# Mutating a nanobody against a Methylococcaceae response regulator

The target is a two-component system response regulator from Methylococcaceae: MSTRVLIVQDNPQNRYLLEFMLHSVGLTTLSASNGQLGLEVALSEQPDLILMDIQMPAMDGYETTRLLKQDPKTRDIPVIGVSSYAMASSRKQALEAGMVAYIEKPLIPETFLSQLEPFLP

The starting nanobody, numbered sequentially rather than by an antibody scheme: EVQLVESGGGLVQPGGSLRLSCAASGRTSNIRAMGWFRQAPGKGRELVASITVSRGSTYYPDSVEGRFTISRDNAKRMVYLQMNSLRAEDTAVYYCAALEVDSLYSSHLYWGQGTQVTVSS

Modelled complex:
């Protein structure tokens, strides 16, 4: 069975990009266009991993992650933050929200699987 | 800066076959993967095949596995999608896509204009 990765990202072109990147390294995807939908899909579909865009309107990736970690049905799903804009404080905030890792763009197919692999079943 | 031009779409009866072609031009040196998405009326785009440049690894979702085959010709900068055993649900606009990864700063997904495939009895 293929590993299923939930992408939470509000920009459609960025969602398509992540879908393509993940499929190019042999993973299958689910998508949510905002944090609230991300919570719902994580609960109903039980993905193996969540890629969480940090900067989203209304409910950002940090808050979405905190809510996932409060719910016993989703708290054990690893969440990796993804951002175009890397700052040291952003990585610290990601870890404090409960993310297991933080990946800066650009995503490179050759290394992307190895960055995810420690967190895949 | 990368241009993708699809061809080969058309009308075909159920059970039939079509071969789509995608010609890539422009600055293609940073393209890491190529693939095909499709979009049925009223739906989002769905990745149906991808192939990596470096290893030629391919990916297909369950909906087309065993029926669709992606291939590429690097010398001609061409990517092909062989579609066999076509069904009405395969009716869609098919888009060629190319994943560019700039080693320094960004990834970007380029799209063609699309080619219509209609499967009708």
């Amino acid at each position: 069975m293929s590993t299923r990765v939930l992408i939470v990202q509000d920009n459609p072109q960025n969602r398509y990009l992540l879908e393509f990147m993940l499929h190019s390294v042999g993973l299958t995807t689910l998508s949510a266009s905002n944090g609230q939908l991300g919570l719902e899909v994580a609960l109903s579909e039980q993905p193996d991993l969540i890629l969480m865009d940090i900067q989203m309107p209304a409910m950002d990736g940090y808050e979405t992650t905190r809510l996932l970690k409060q719910d016993p049905k989703t708290r054990d799903i690893p969440v990796i933050g993804v951002s175009s804009y890397a700052m040291a404080s952003s990585r610290k905030q990601a870890l404090e929200a409960g993310m297991v890792a933080y990946i800066e763009k650009p995503l490179i197919p050759e290394t992307f699987l190895s960055q995810l692999e420690p967190f895949l079943p | 800066e990368v241009q993708l031009v699809e061809s080969g779409g058309g009308l075909v009866q159920p059970g039939g076959s079509l071969r789509l072609s995608c010609a890539a031009s422009g600055r293609t040196s940073n393209i890491r993967a190529m693939g095909w998405f499709r979009q049925a009326p009223g739906k989002g785009r769905e990745l149906v095949a991808s192939i990596t440049v470096s290893r030629g690894s391919t990916y297909y979702p369950d909906s087309v596995e065993g029926r669709f085959t992606i291939s590429r010709d690097n010398a001609k900068r061409m990517v092909y999608l062989q579609m066999n055993s076509l069904r009405a649900e395969d009716t869609a606009v098919y888009y060629c896509a190319a994943l560019e990864v700039d080693s320094l700063y960004s990834s970007h997904l380029y799209w063609g204009q699309g080619t219509q495939v209609t499967v009708s009895s």

All structures and binding effects here are computed, and would need experiments to confirm them.

## Mutant 1: positions 35 and 105

The predicted binding outcome for arginine in place of the binder's Gly35 and phenylalanine in place of its Tyr105, compared with the starting design, is a loss. Gly35 in CDR1 only grazes target Phe20, and Tyr105 in CDR3 grazes target Pro106. The mutant cannot be placed reliably on the target. A long, charged arginine may not fit beside Phe20, but either mutation could be responsible.

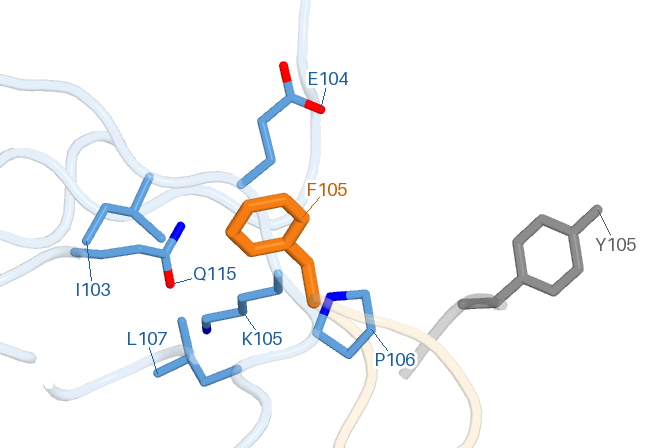
Phenylalanine in place of Tyr105, laid onto the earlier pose near target Pro106 and Leu107, with the old side chain gray, the new one orange and target residues blue. Dashes in these pictures mark polar contacts in a single prediction; the text goes by what most predictions agree on, which may be fewer bonds.

## Mutant 2: position 50

It seems that tryptophan in place of Ser50 is unfavorable to predicted binding. The small CDR2 serine rests against target Phe20, and with tryptophan no dependable binding arrangement emerges. There is probably too little room for a double ring. The starting design remains the incumbent, the best so far.

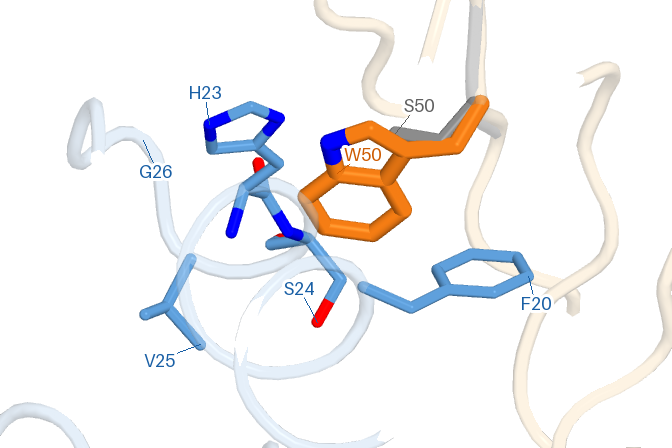
Tryptophan in place of Ser50, laid onto the earlier pose near target Phe20, His23 and Ser24.

## Mutant 3: positions 99 and 107

Computed for isoleucine in place of both Leu99 and Ser107 in CDR3: essentially unaltered binding. Binder Ile99 keeps leucine's contacts with target Leu17 and Met21 and adds Phe20. Binder Ile107 reaches beyond target Leu17 to Met21, Leu107, Ile108 and Pro109. The contacts do not explain why this broader nonpolar coverage brings no benefit, and the incumbent stays.

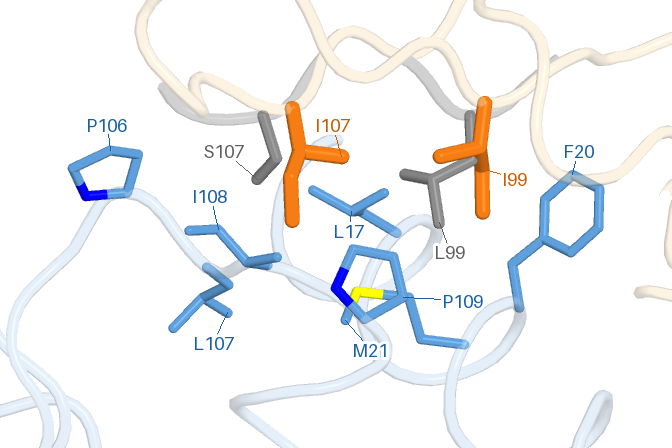
Isoleucine in place of Leu99 and Ser107, with target Leu17, Phe20, Met21 and Pro106 through Pro109.

## Mutant 4: position 107

Against the incumbent, the modelled outcome for valine in place of Ser107 is a gain in binding. Serine meets only target Leu17, while valine also lies against Met21 and Pro109. These neighbors are nonpolar, so exchanging a hydroxyl for a compact hydrocarbon branch plausibly suits them. This mutant becomes the incumbent.

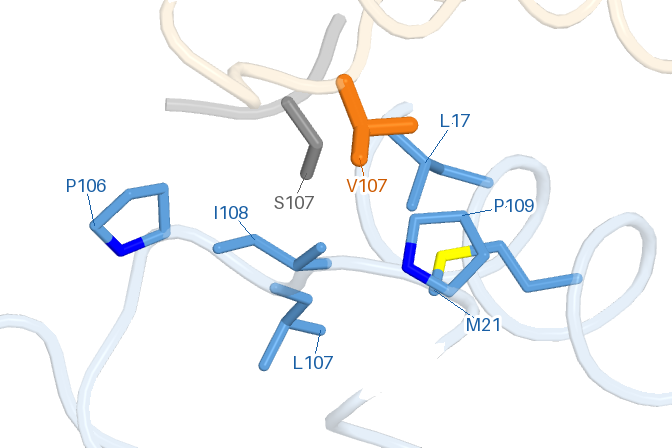
Valine in place of Ser107, with target Leu17, Met21 and Pro109.

## Mutant 5: position 59

Aspartate in place of Tyr59 appears unfavorable to predicted binding. The CDR2 tyrosine leans on target His23, whereas the mutant has no well-defined position on the target. A short, charged side chain probably cannot replace the ring's broad surface, so Tyr59 stays.

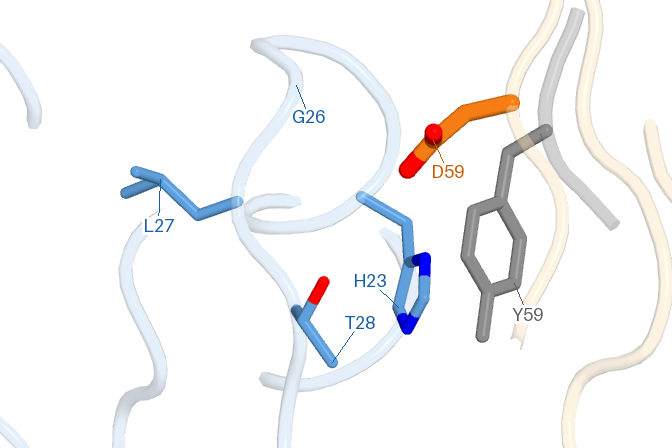
Aspartate in place of Tyr59, with target His23 and Thr28.

## Mutant 6: positions 32 and 99

Computed for tryptophan in place of Arg32 and isoleucine in place of Leu99: much tighter binding. In CDR1, Arg32 forms a salt bridge with target Glu110. Tryptophan hydrogen bonds to that glutamate instead and spreads across target Met21, Ser24, Val25 and Pro109. Binder Leu99 touches only target Met21 in the incumbent, while isoleucine adds Leu17 and Phe20.

Elsewhere, binder Leu47 meets target Phe20, and binder Ser50 and Tyr59 gain hydrogen bonds to target Ser24 and His23, respectively. Binder Val107 loses touch with target Pro109. Burying a largely nonpolar patch seems to outweigh the salt bridge, though the credit belongs to the pair. Both mutations carry forward.

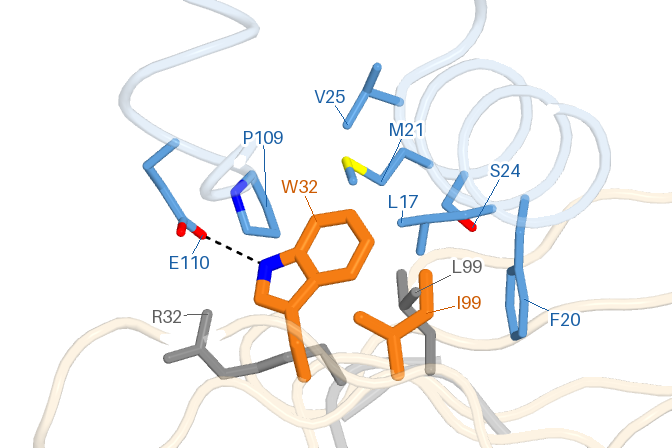
Tryptophan in place of Arg32 and isoleucine in place of Leu99, with target Leu17, Phe20, Met21, Val25, Pro109 and Glu110.

## Mutant 7: positions 97 and 105

For leucine in place of Ala97 and arginine in place of Tyr105, the predicted binding outcome is a loss against the incumbent. Both CDR3 positions keep their target partners, Phe20 and Ile108 respectively. However, binder Trp32 trades target Val25 and its Glu110 hydrogen bond for Phe20. Binder Arg45 loses a backbone hydrogen bond with target Tyr16, while binder Leu109 picks up target Gln13. Extra bulk against Phe20 may shift the interface, though the new charge could also matter. Neither mutation is kept.

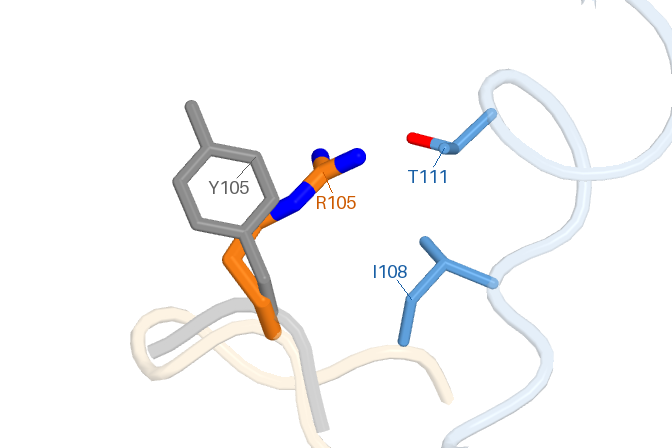
Arginine in place of Tyr105, with target Ile108 and Thr111.

## Mutant 8: positions 59 and 97

It seems that serine in place of Tyr59, with tyrosine in place of Ala97, is strongly unfavorable to modelled binding. In the incumbent, Tyr59 rests on and hydrogen bonds to target His23, and Ala97 touches target Phe20. The mutant yields no trustworthy complex. Removing one ring and crowding in another could each do harm, and the incumbent stands.

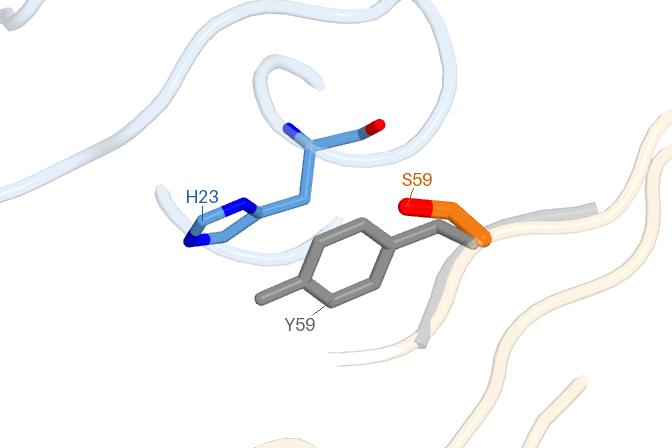
Serine in place of Tyr59, laid onto the earlier pose beside target His23.

## Mutant 9: positions 52 and 57

Computed for phenylalanine in place of Thr52 and aspartate in place of Ser57: weaker binding. Both original CDR2 residues just brush target Ser24. Phenylalanine does no more, and aspartate makes no lasting contact. Binder Tyr59 loses its hydrogen bond to target His23, binder Val107 swaps target Ile108 for Pro109, and binder Trp32 reaches target Leu113. The new ring and charge apparently find no useful partners, and both are dropped.

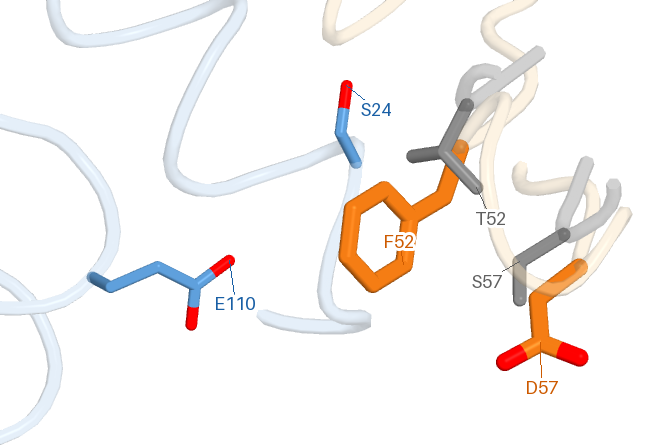
Phenylalanine in place of Thr52 and aspartate in place of Ser57, with target Ser24 and Glu110.

## Mutant 10: positions 106 and 108

Relative to the incumbent, the predicted binding outcome for glycine in place of Ser106 and threonine in place of His108 is a gain. Neither original CDR3 residue holds a consistent contact, nor does the threonine. The glycine merely skims the target loop of Pro106, Leu107 and Ile108.

The larger changes are next door. Binder Val107 now rests against target Leu107, and their backbones form a hydrogen bond. Target Ile108 meets binder Val101 instead of binder Tyr105 and Val107. Glycine's flexibility may let CDR3 settle along the target loop, but threonine could contribute too. Both join the incumbent.

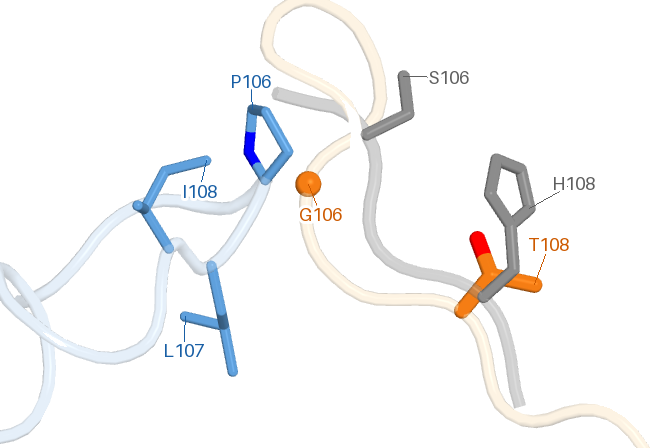
Glycine in place of Ser106 and threonine in place of His108, with target Pro106, Leu107 and Ile108.

## Mutant 11: positions 97 and 104

Valine in place of Ala97, together with tryptophan in place of Leu104, looks strongly unfavorable to predicted binding. Valine still touches target Phe20, while tryptophan gives up leucine's faint contact with target Pro106. Binder Phe37 loses target Phe20, and the backbone hydrogen bonds from binder Arg45 to target Tyr16 and binder Val107 to target Leu107 disappear. Crowding at position 97 would fit the earlier mutants there, although each carries a second mutation. The incumbent stays.

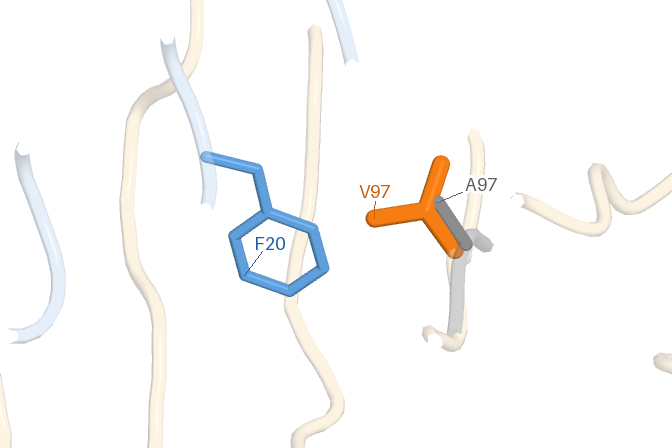
Valine in place of Ala97, with target Phe20.

## Mutant 12: positions 101 and 107

Computed for leucine in place of Val101 and isoleucine in place of Val107: about the same binding. Binder Leu101 meets target Ile108 and Pro109, just as valine does. Binder Ile107 keeps valine's contacts, including the backbone hydrogen bond, and adds target Met21. This nonpolar surface seems to accept slightly larger side chains without rewarding them, so the valines remain.

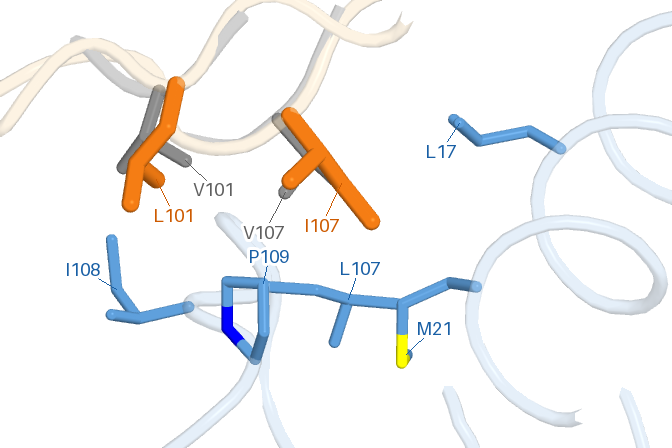
Leucine in place of Val101 and isoleucine in place of Val107, with target Leu17, Met21, Leu107, Ile108 and Pro109.

## Mutant 13: position 99

Set against the incumbent, the modelled binding outcome for glycine in place of Ile99 is a loss. Isoleucine nestles among target Leu17, Phe20 and Met21, while glycine hardly reaches Phe20. Binder Trp32 exchanges target Val25 for Phe20, and binder Val107 picks up target Met21, as if filling a gap. Binder Ser50 also loses its hydrogen bond to target Ser24, and binder Ala97 loses target Phe20. The site appears to need nonpolar bulk, and Ile99 stays.

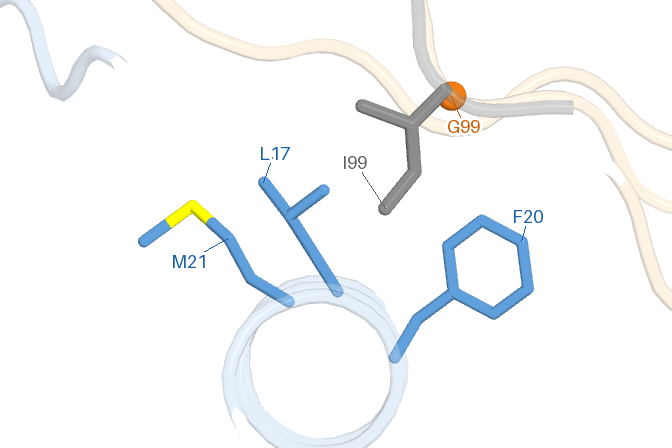
Glycine in place of Ile99, with target Leu17, Phe20 and Met21.

## Mutant 14: position 104

It seems that arginine in place of Leu104 is inconsequential for predicted binding. Both side chains only graze target Pro106, and elsewhere binder Thr52 slips off target Ser24. This CDR3 position is probably exposed enough for a charge to stay in water. The incumbent is unchanged.

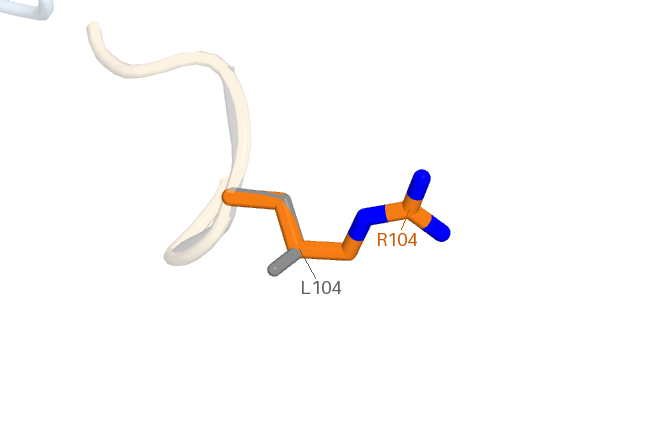
Arginine in place of Leu104, with no target residue close enough to be drawn.

## Mutant 15: positions 32 and 99

Computed for arginine in place of Trp32 and leucine in place of Ile99: much weaker binding. Restoring these starting residues recovers the salt bridge to target Glu110 but gives up tryptophan's coverage of target Met21, Ser24, Val25 and Pro109. Leucine retains only target Met21. Binder Leu47 loses target Phe20, and the hydrogen bonds from binder Ser50 to target Ser24 and binder Val107 to target Leu107 vanish. This mirrors mutant 6, again without separating the mutations, and the incumbent keeps both.

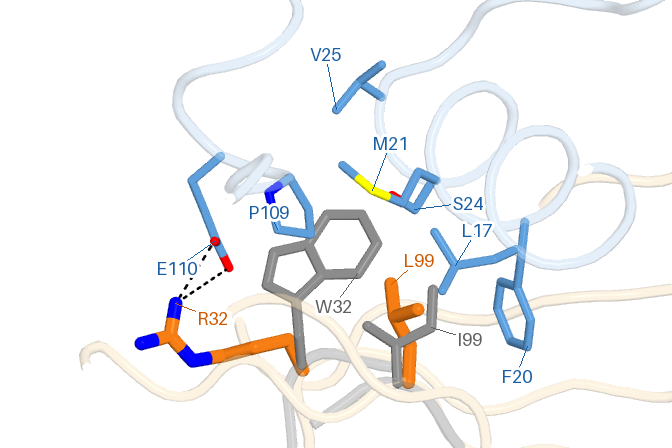
Arginine in place of Trp32 and leucine in place of Ile99, with target Leu17, Phe20, Met21, Val25, Pro109 and Glu110.

## What this target wants from a binder

The best design overall is mutant 10, which carries Trp32, Ile99, Gly106, Val107 and Thr108. It has a confidently modelled interface and is predicted to bind far better than the start.

Its sequence: EVQLVESGGGLVQPGGSLRLSCAASGRTSNIWAMGWFRQAPGKGRELVASITVSRGSTYYPDSVEGRFTISRDNAKRMVYLQMNSLRAEDTAVYYCAAIEVDSLYGVTLYWGQGTQVTVSS

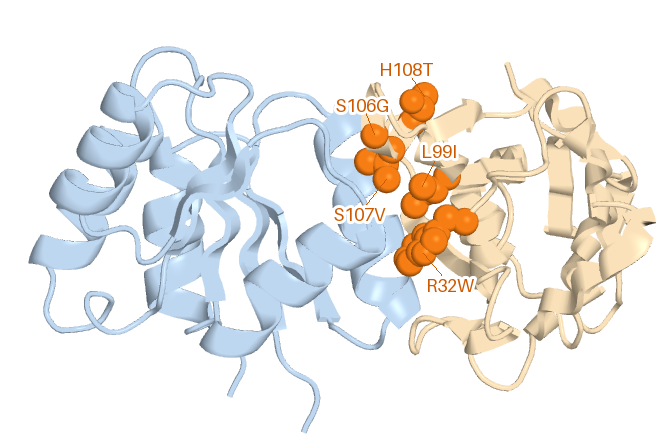
The whole final complex, with the target pale blue, the binder pale orange and side chains that differ from the start as orange spheres.

The predictions favor nonpolar coverage of the target's helical face around Leu17, Phe20 and Met21, extending to Val25 and Pro109. On the binder, that means tryptophan at 32 paired with isoleucine at 99, and valine or a similar side chain at 101 and 107. Glycine at 106 with threonine at 108 is also favored, apparently by letting the backbone of binder Val107 bond to target Leu107.

Around target Phe20, the models prefer the binder's small Ser50 and Ala97, and probably Gly35. Binder Tyr59 supplies a ring for target His23, while binder Phe37, Arg45, Leu109 and Trp111 surround target Tyr16 and are never varied here. Binder position 104 tolerates leucine or arginine.

The predictions argue against crowding target Phe20, emptying binder position 99 or replacing binder Tyr59 with a short polar residue. They also discourage giving up the Trp32 and Ile99 pair for a salt bridge, or assuming that extra contacts alone will improve a design.